Antibody variants against a cyclophilin TM1367-like protein

The starting design was an antibody Fv modelled on a cyclophilin TM1367-like domain-containing protein from Halobacteria. Its light-chain CDR-L1 lay across aromatic residues on the target's strands, while CDR-L3 and the heavy-chain loops reached the neighbouring target loops. All structures and changes in binding were computed, not measured.

Target sequence: MSDLRVTVADRDLEAEWTDDAPETRAALEAALPVAGEATRWGDELYFDLELDAPLENAREAVPEGAIAYWPAGGKLCLFWGPTPASEDGEPRAAAPVTVVGRVTDTEPLDELDGEARVRLENDRQ

Starting design: VH: EVQLVESGGGLVKPGGSLRLSCAASGFTVSSNYMHWVRQTPEKRLEWVATIFPGGNATYFPDSVKGRFTISRDNAKNSLYLQMNSLRAEDTAVYYCARAVRLDEDISFKVIAVWGQGTTVTVSS VL: DIVMTQTPLSLSVTPGQPASISCKSSQRVLEYYLFILLNWYLQKPGQSPQLLIYYASNRASGVPDRFSGSGSGTDFTLKISRVEAEDVGVYYCMQRDNYFYTFGGGTKVEIK

This is the structural model for those sequences.
């Protein structure tokens, strides 16, 4: 049982909240379900989402599977591998972001080609 | 203080090979996005190769993919372009280029530092 | 493949007069987050290209404020409010799409 279900095109992924982004988590969790047509940038997808949340423990380098929020531009981001911003093959955002969750198994995304619709929803029901 | 100096250009017949070198000073090649960009006799600029910092991830346009290889030697702080199966359309001035971070709030880099170029002529 | 089309191919400008260069993309230029991945370069005679404008509208260090960039989507413009003799050269736009880069064909600026 996971905290979140993340659907990318026709792929269903399980994800868990982090503990170090409480305001962003509260805002995102209250907004669920959320969805958007995501833009592809390397092994990252992002779409527009307005949340009332600050940056929390902001970082550019993120773990594989990171679900992150960029408050300045209102972007929800999903990472599973290197991006054009990467320095040593690590997932890396273009600007400091709040990591709020993490997809537990990113392997289904390895074959993803291009842009995709992304949906997040509560999975603990 | 930051400098990029290309060398290794010359005249080569179609089907031949050349290896271009780019000696870097004032920064560490292994920590930077490095690129080769060529300028044709018609003065068009064409990106031809990128190598990522740290790892060995490389990217090429279809026009040179499979024929060109980009690499670096960290001990010599140098970047290389190995060009095989050369064609007349590969005739150009080849520039070594470095991407730099121009804004503290933005993590990706912009191609901003260019060498002086080395000329490759592919002719019968 | 993305094609970047610059117009005009050349300009002959009286010193002190404005100049405007258009760069049009065959596809929408990528905005990574809010950063438009469209840059402008100037190659002066006998020199290597130098960065002039990055992210569509930001002047690189040392670039005079008579240079300005604008645009989004597919249409971009570089303006020089008052052309000076040192502005002679070829201007190129460049877009980045993930790992790939495409330059425009160039616009030659001369003083008449």
């Amino acid at each position: 049982m996971s905290d979140l279900r993340v659907t990318v095109a026709d792929r269903d992924l399980e994800a868990e909240w982090t503990d170090d982004a409480p305001e962003t988590r509260a805002a995102l969790e209250a907004a669920l379900p959320v969805a958007g047509e995501a833009t592809r940038w390397g092994d990252e997808l992002y779409f527009d989402l307005e949340l009332d949340a600050p940056l929390e423990n902001a970082r550019e380098a993120v773990p594989e599977g990171a679900i992150a929020y960029w408050p300045a531009g209102g972007k929800l981001c999903l990472f599973w591998g290197p991006t054009p911003a990467s320095e040593d093959g690590e997932p890396r955002a273009a600007a400091p972001v709040t990591v709020v969750g993490r997809v537990t198994d990113t392997e289904p995304l390895d074959e993803l080609d291009g842009e995709a619709r992304v949906r997040l929803e509560n999975d603990r029901q | 203080e930051v400098q990029l100096v290309e060398s290794g250009g010359g005249l080569v017949k179609p089907g031949g090979s050349l290896r271009l070198s780019c000696a870097a000073s004032g920064f560490t090649v292994s920590s930077n996005y490095m690129h080769w960009v060529r300028q044709t006799p018609e003065k068009r600029l064409e990106w031809v190769a990128t190598i990522f910092p740290g790892g060995n991830a490389t990217y090429f346009p279809d026009s040179v993919k499979g024929r060109f290889t980009i690499s670096r030697d960290n001990a010599k702080n140098s970047l290389y372009l190995q060009m095989n199966s050369l064609r007349a359309e590969d005739t150009a001035v080849y520039y070594c280029a470095r991407a730099v971070r121009l804004d503290e709030d933005i993590s990706f880099k912009v191609i901003a530092v260019w060498g002086q170029g080395t000329t490759v002529t592919v002719s019968s | 493949d993305i094609v970047m089309t610059q117009t005009p191919l050349s300009l002959s400008v009286t010193p002190g007069q404005p100049a405007s260069i258009s760069c049009k993309s065959s596809q929408r230029v990528l905005e990574y987050y809010l950063f438009i991945l469209l840059n402008w370069y100037l190659q002066k005679p006998g020199q290597s290209p130098q960065l002039l404008i990055y992210y569509a509208s930001n002047r690189a260090s040392g670039v005079p404020d008579r240079f300005s960039g604008s645009g989004s989507g597919t249409d971009f413009t570089l303006k020089i409010s008052r052309v000076e003799a040192e502005d002679v050269g070829v201007y190129y736009c460049m877009q980045r799409d993930n790992y790939f880069y495409t330059f425009g064909g160039g616009t030659k600026v001369e003083i008449k």

Numbering runs sequentially along each chain and follows no antibody scheme. Light-chain Y32 and Y33 sat against target E44 and Y46, and heavy-chain R101 and K109 formed salt bridges with target E60 and E87. Each trial made one or two swaps in the best design so far, the parent sequence.

The first trial paired heavy-chain S107R with light-chain Y33H, and the variant was predicted to perform about on par with the start. The pose, however, was different. The arginine met target E23, whereas serine had bonded to A93 and A94, and the histidine had no stable partner. That told us little about the original site, and the parent sequence stayed.

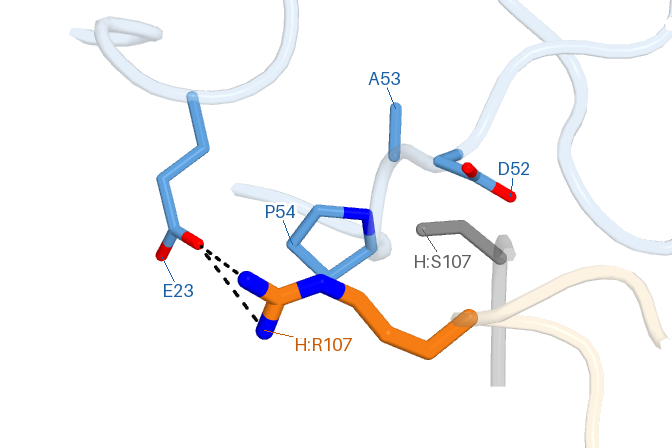
Heavy-chain S107R near target E23, A53 and P54, with the old binder laid onto the new pose, the old side chain gray, the new one orange and target residues blue. Only one of the repeated predictions is pictured each time, with dashes for its possible hydrogen bonds; the text counts only contacts that most of the models share.

Heavy-chain F52D, in CDR-H2, produced tighter predicted binding than the parent sequence. The phenylalanine had rested on target P84 and S86, while the aspartate only grazed G89, and two light-chain hydrogen bonds disappeared. The contacts did not explain the gain. This swap was carried forward.

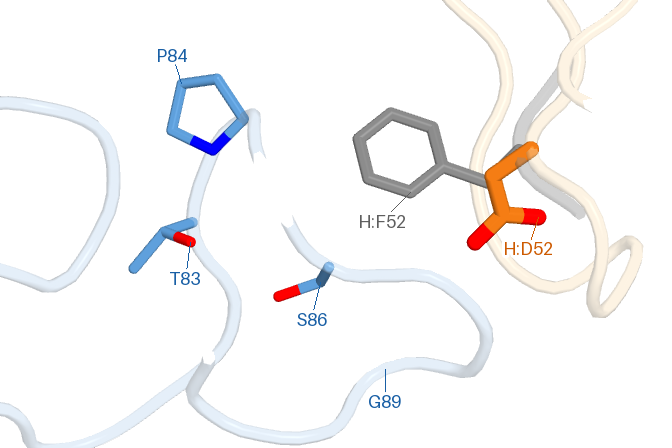
Heavy-chain F52D beside target P84, S86 and G89.

Heavy-chain K109L, in CDR-H3, compromised predicted affinity. Leucine could not replace the salt bridge to target E87 and found no lasting contact of its own. A positive charge may have suited the acidic target loop.

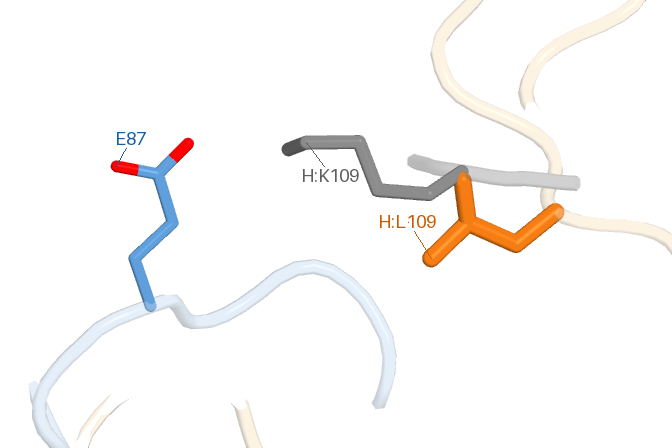
Heavy-chain K109L with target E87.

The light-chain Y32L and Y33W variant performed about as well as the parent sequence in the model. Leucine still touched target W41, Y46 and A94 but gave up a hydrogen bond to E44. Tryptophan kept its position's bond to E44 and reached further, to K75 and V97. The site seemed to tolerate the pair, which was not kept.

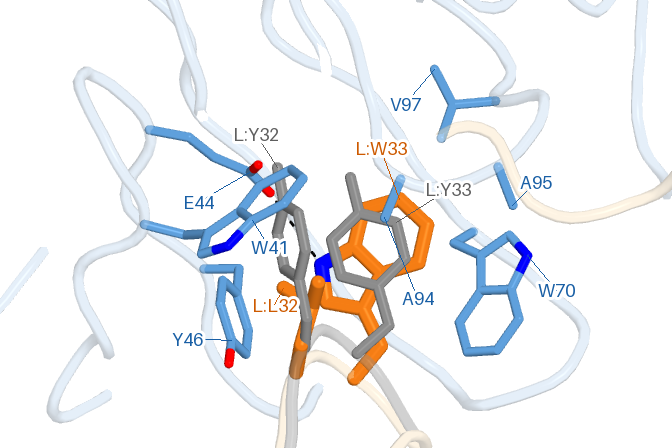
Light-chain Y32L and Y33W among target W41, E44, Y46 and W70.

Heavy-chain E104D with K109T gave looser computed binding. The shorter acid lost a faint contact with target E60, and threonine lost the bridge to E87. This echoed the earlier lysine replacement, although the two swaps could not be separated.

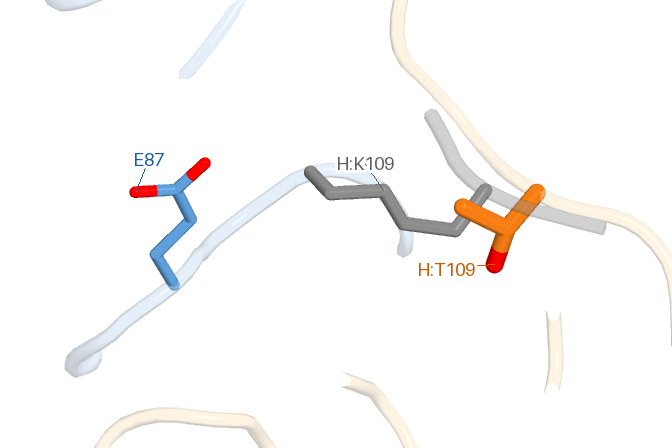
Heavy-chain K109T with target E87.

Light-chain Y33F and N98D together sharply reduced predicted affinity. Lacking the hydroxyl, phenylalanine lost the hydrogen bond to target E44, though it stayed against W70 and C77. In CDR-L3, aspartate retained the asparagine's contacts with target W41 and G42 but brought a negative charge to them. This trial alone could not assign the cost.

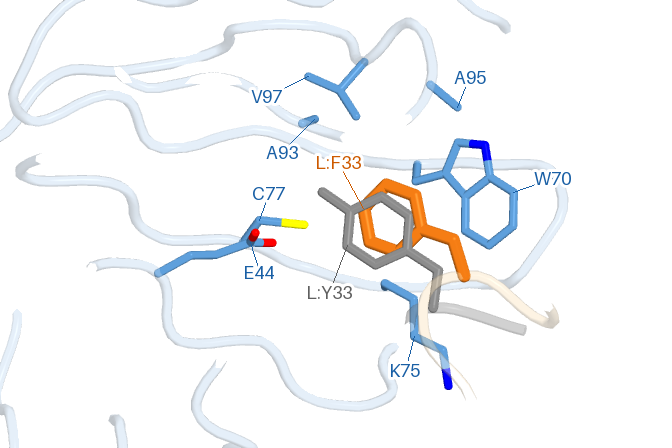
Light-chain Y33F near target E44, W70, K75 and C77.

The variant with heavy-chain Y33F and light-chain L37I was predicted to perform worse than the parent sequence. This other tyrosine, in CDR-H1, had hydrogen-bonded to the backbone of target S86, while phenylalanine simply leaned on E87. Isoleucine lost the leucine's contact with target W41. Either loss might have mattered.

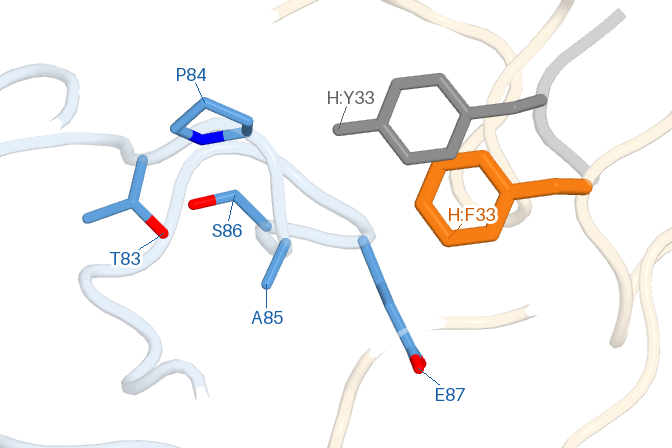
Heavy-chain Y33F beside target P84, S86 and E87.

Light-chain Y33F with R96M produced tighter modelled binding. Phenylalanine again gave up target E44 and settled among Y46, W70, K75, C77 and V97. In CDR-L3, arginine had only brushed target W41 and P84, whereas methionine packed against P84, plausibly a better match for that nonpolar ring. Both swaps entered the parent sequence. Since Y33F appeared here too, suspicion for the earlier large loss fell on N98D.

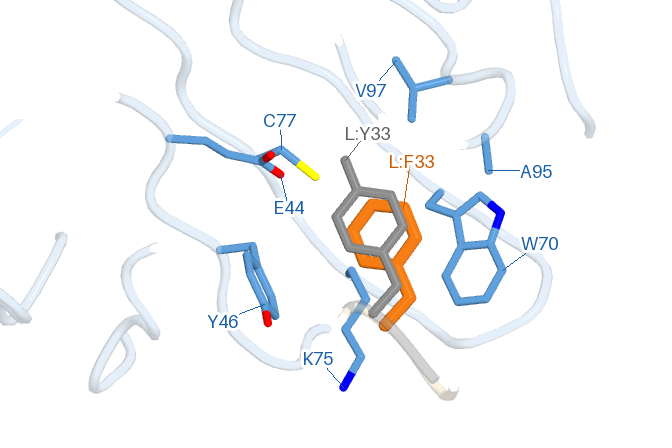
Light-chain Y33F among target E44, Y46, W70 and V97.

Heavy-chain N56V with light-chain F33Y severely weakened predicted affinity. The restored tyrosine regained its bond to target E44, but valine in CDR-H2 could not make the asparagine's hydrogen bond to D88. That missing polar contact was a plausible cause, though it was not tested alone.

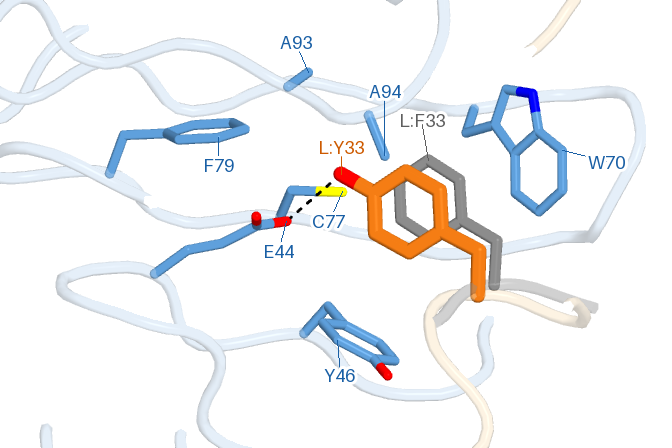
Light-chain F33Y near target E44, Y46, W70 and C77.

The light-chain L30I variant was computed to perform roughly level with the parent sequence and was set aside. Both isomers lay against target W41. The bridge from heavy-chain K109 to target E87 vanished without evident cost, so that bridge alone might not explain the lysine's value.

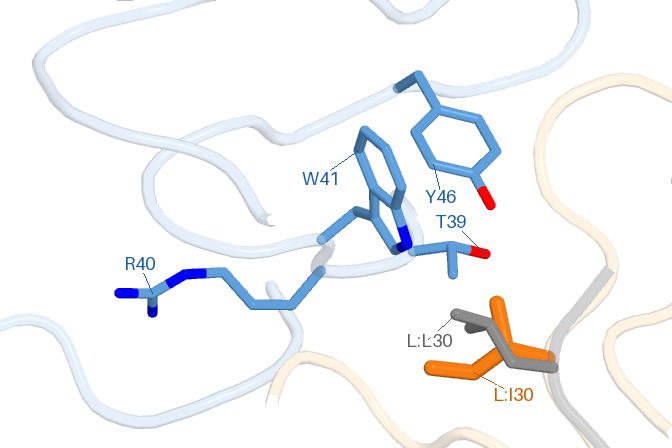
Light-chain L30I beside target W41 and Y46.

Heavy-chain F108L with light-chain L34I gave tighter predicted binding. The CDR-H3 leucine kept target W41 and added A94, while the CDR-L1 isoleucine kept W70 and let go of G73. The salt bridge to target E87 again dropped out. Better hydrophobic fit may have helped, but neither swap could claim the credit alone. Both were carried forward.

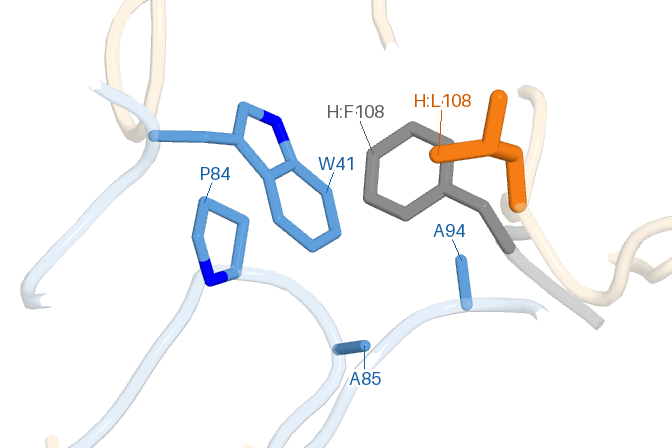
Heavy-chain F108L near target W41, P84 and A94.

Light-chain F33Y, now by itself, left predicted affinity about unchanged, and phenylalanine stayed. Tyrosine recovered the hydrogen bond to target E44 with much the same packing, so the hydroxyl appeared optional. Although the backgrounds differed, this pointed toward light-chain R96M for the earlier gain and heavy-chain N56V for the earlier loss.

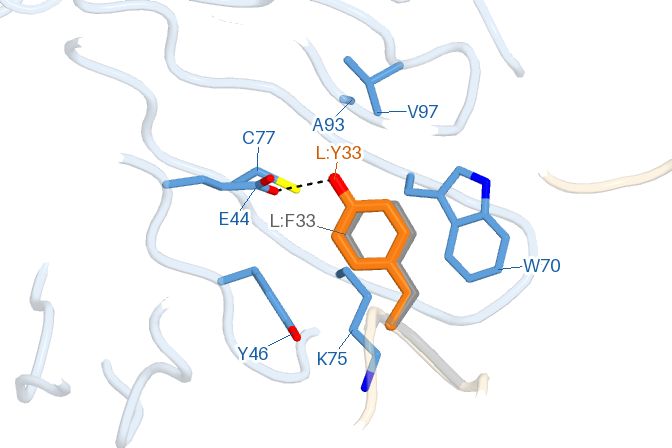
Light-chain F33Y among target E44, Y46, W70 and K75.

The heavy-chain Y33N and S107T variant performed far worse than the parent sequence in the prediction. Asparagine lost the tyrosine's hydrogen bonds to the backbone of target P84 and S86, probably for lack of reach. Threonine preserved the serine's bonds to target A94 but touched E60 without bonding to it. Both changes could have contributed.

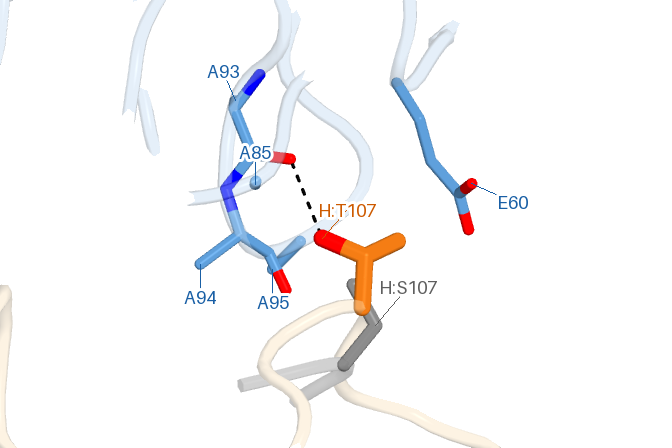
Heavy-chain S107T beside target E60, A93 and A94.

Heavy-chain G54V with light-chain F33Y produced much looser predicted binding. Glycine had made a backbone-to-backbone hydrogen bond with target E87, while valine merely skimmed E87 and D88. The tyrosine bonded to target E44 as before and had been neutral alone in this same parent sequence, which implicated G54V. A branched side chain probably hindered the close approach of CDR-H2.

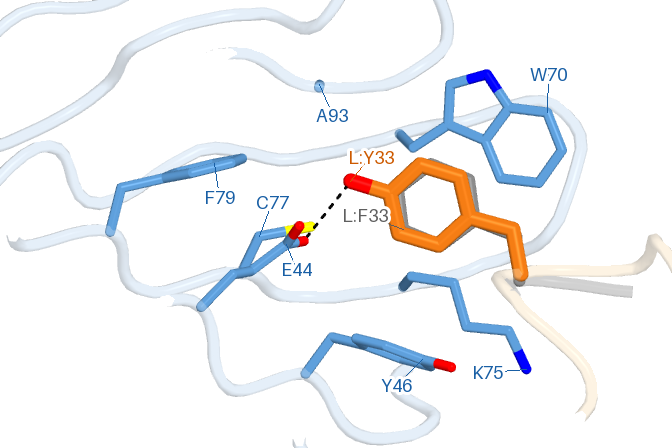
Light-chain F33Y with target E44, Y46, W70 and C77.

Heavy-chain Y33V and D105G greatly compromised computed affinity. Valine offered no hydrogen bonds to target P84 and S86. Position 105 touched the target only lightly before and after, though glycine may have loosened CDR-H3. Every variant lacking heavy-chain Y33 had fallen behind, always alongside a second swap.

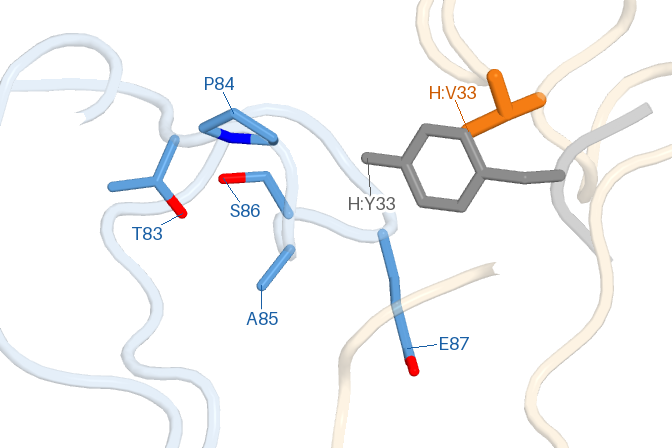
Heavy-chain Y33V beside target P84, A85 and S86.

The light-chain Y99R variant was predicted to perform far worse than the parent sequence. This CDR-L3 tyrosine had covered target G42, T83 and P84 and bonded to the backbone of P82. Arginine kept P84 and bonded to the backbone of T83, but lost G42 and P82. The broad ring apparently fitted these loops better than a flexible, charged chain.

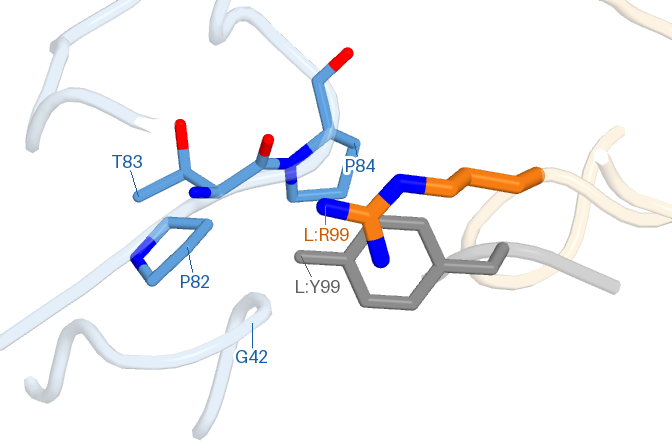
Light-chain Y99R near target G42, P82, T83 and P84.

The best design overall carried heavy-chain F52D and F108L with light-chain Y33F, L34I and R96M. Its predicted binding was far better than that of the start, and its interface was modelled with confidence.

Final design: VH: EVQLVESGGGLVKPGGSLRLSCAASGFTVSSNYMHWVRQTPEKRLEWVATIDPGGNATYFPDSVKGRFTISRDNAKNSLYLQMNSLRAEDTAVYYCARAVRLDEDISLKVIAVWGQGTTVTVSS VL: DIVMTQTPLSLSVTPGQPASISCKSSQRVLEYFIFILLNWYLQKPGQSPQLLIYYASNRASGVPDRFSGSGSGTDFTLKISRVEAEDVGVYYCMQMDNYFYTFGGGTKVEIK

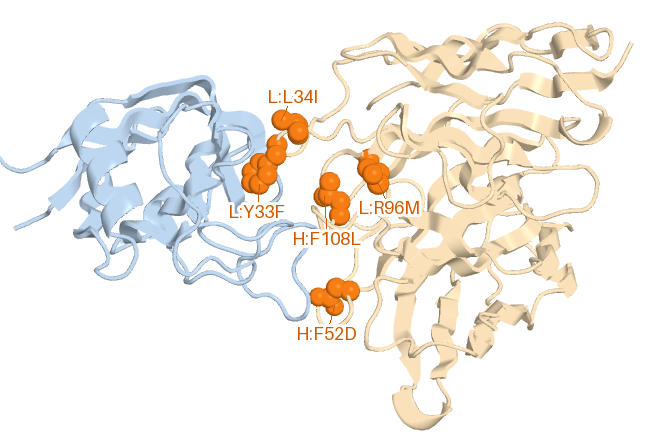
The whole final complex, with the target pale blue, the binder pale orange and the side chains that differ from the start as orange spheres.

So what did this target want from a binder? Over its aromatic strands, the predictions favored hydrophobic cover. That meant a ring at light-chain 33 against target Y46, W70 and C77, with phenylalanine and tyrosine about equal. It also meant leucine or isoleucine at light-chain 30 against target W41 and, as a pair, heavy-chain L108 and light-chain I34 against W41 and W70.

Along the target loop from P82 to D88, the predictions favored tyrosines at light-chain 99 and heavy-chain 33 to reach the backbone, glycine at heavy-chain 54, and a hydrogen-bonding asparagine at heavy-chain 56. They preferred aspartate to phenylalanine at heavy-chain 52, lysine at heavy-chain 109, and probably methionine at light-chain 96. Nearby, heavy-chain S107 held target E60 and A94.

The clearest swaps to avoid were light-chain Y99R and heavy-chain G54V and K109L. On the less certain evidence of paired swaps, the predictions also disfavored an acid at light-chain 98 and the removal of heavy-chain Y33 or N56.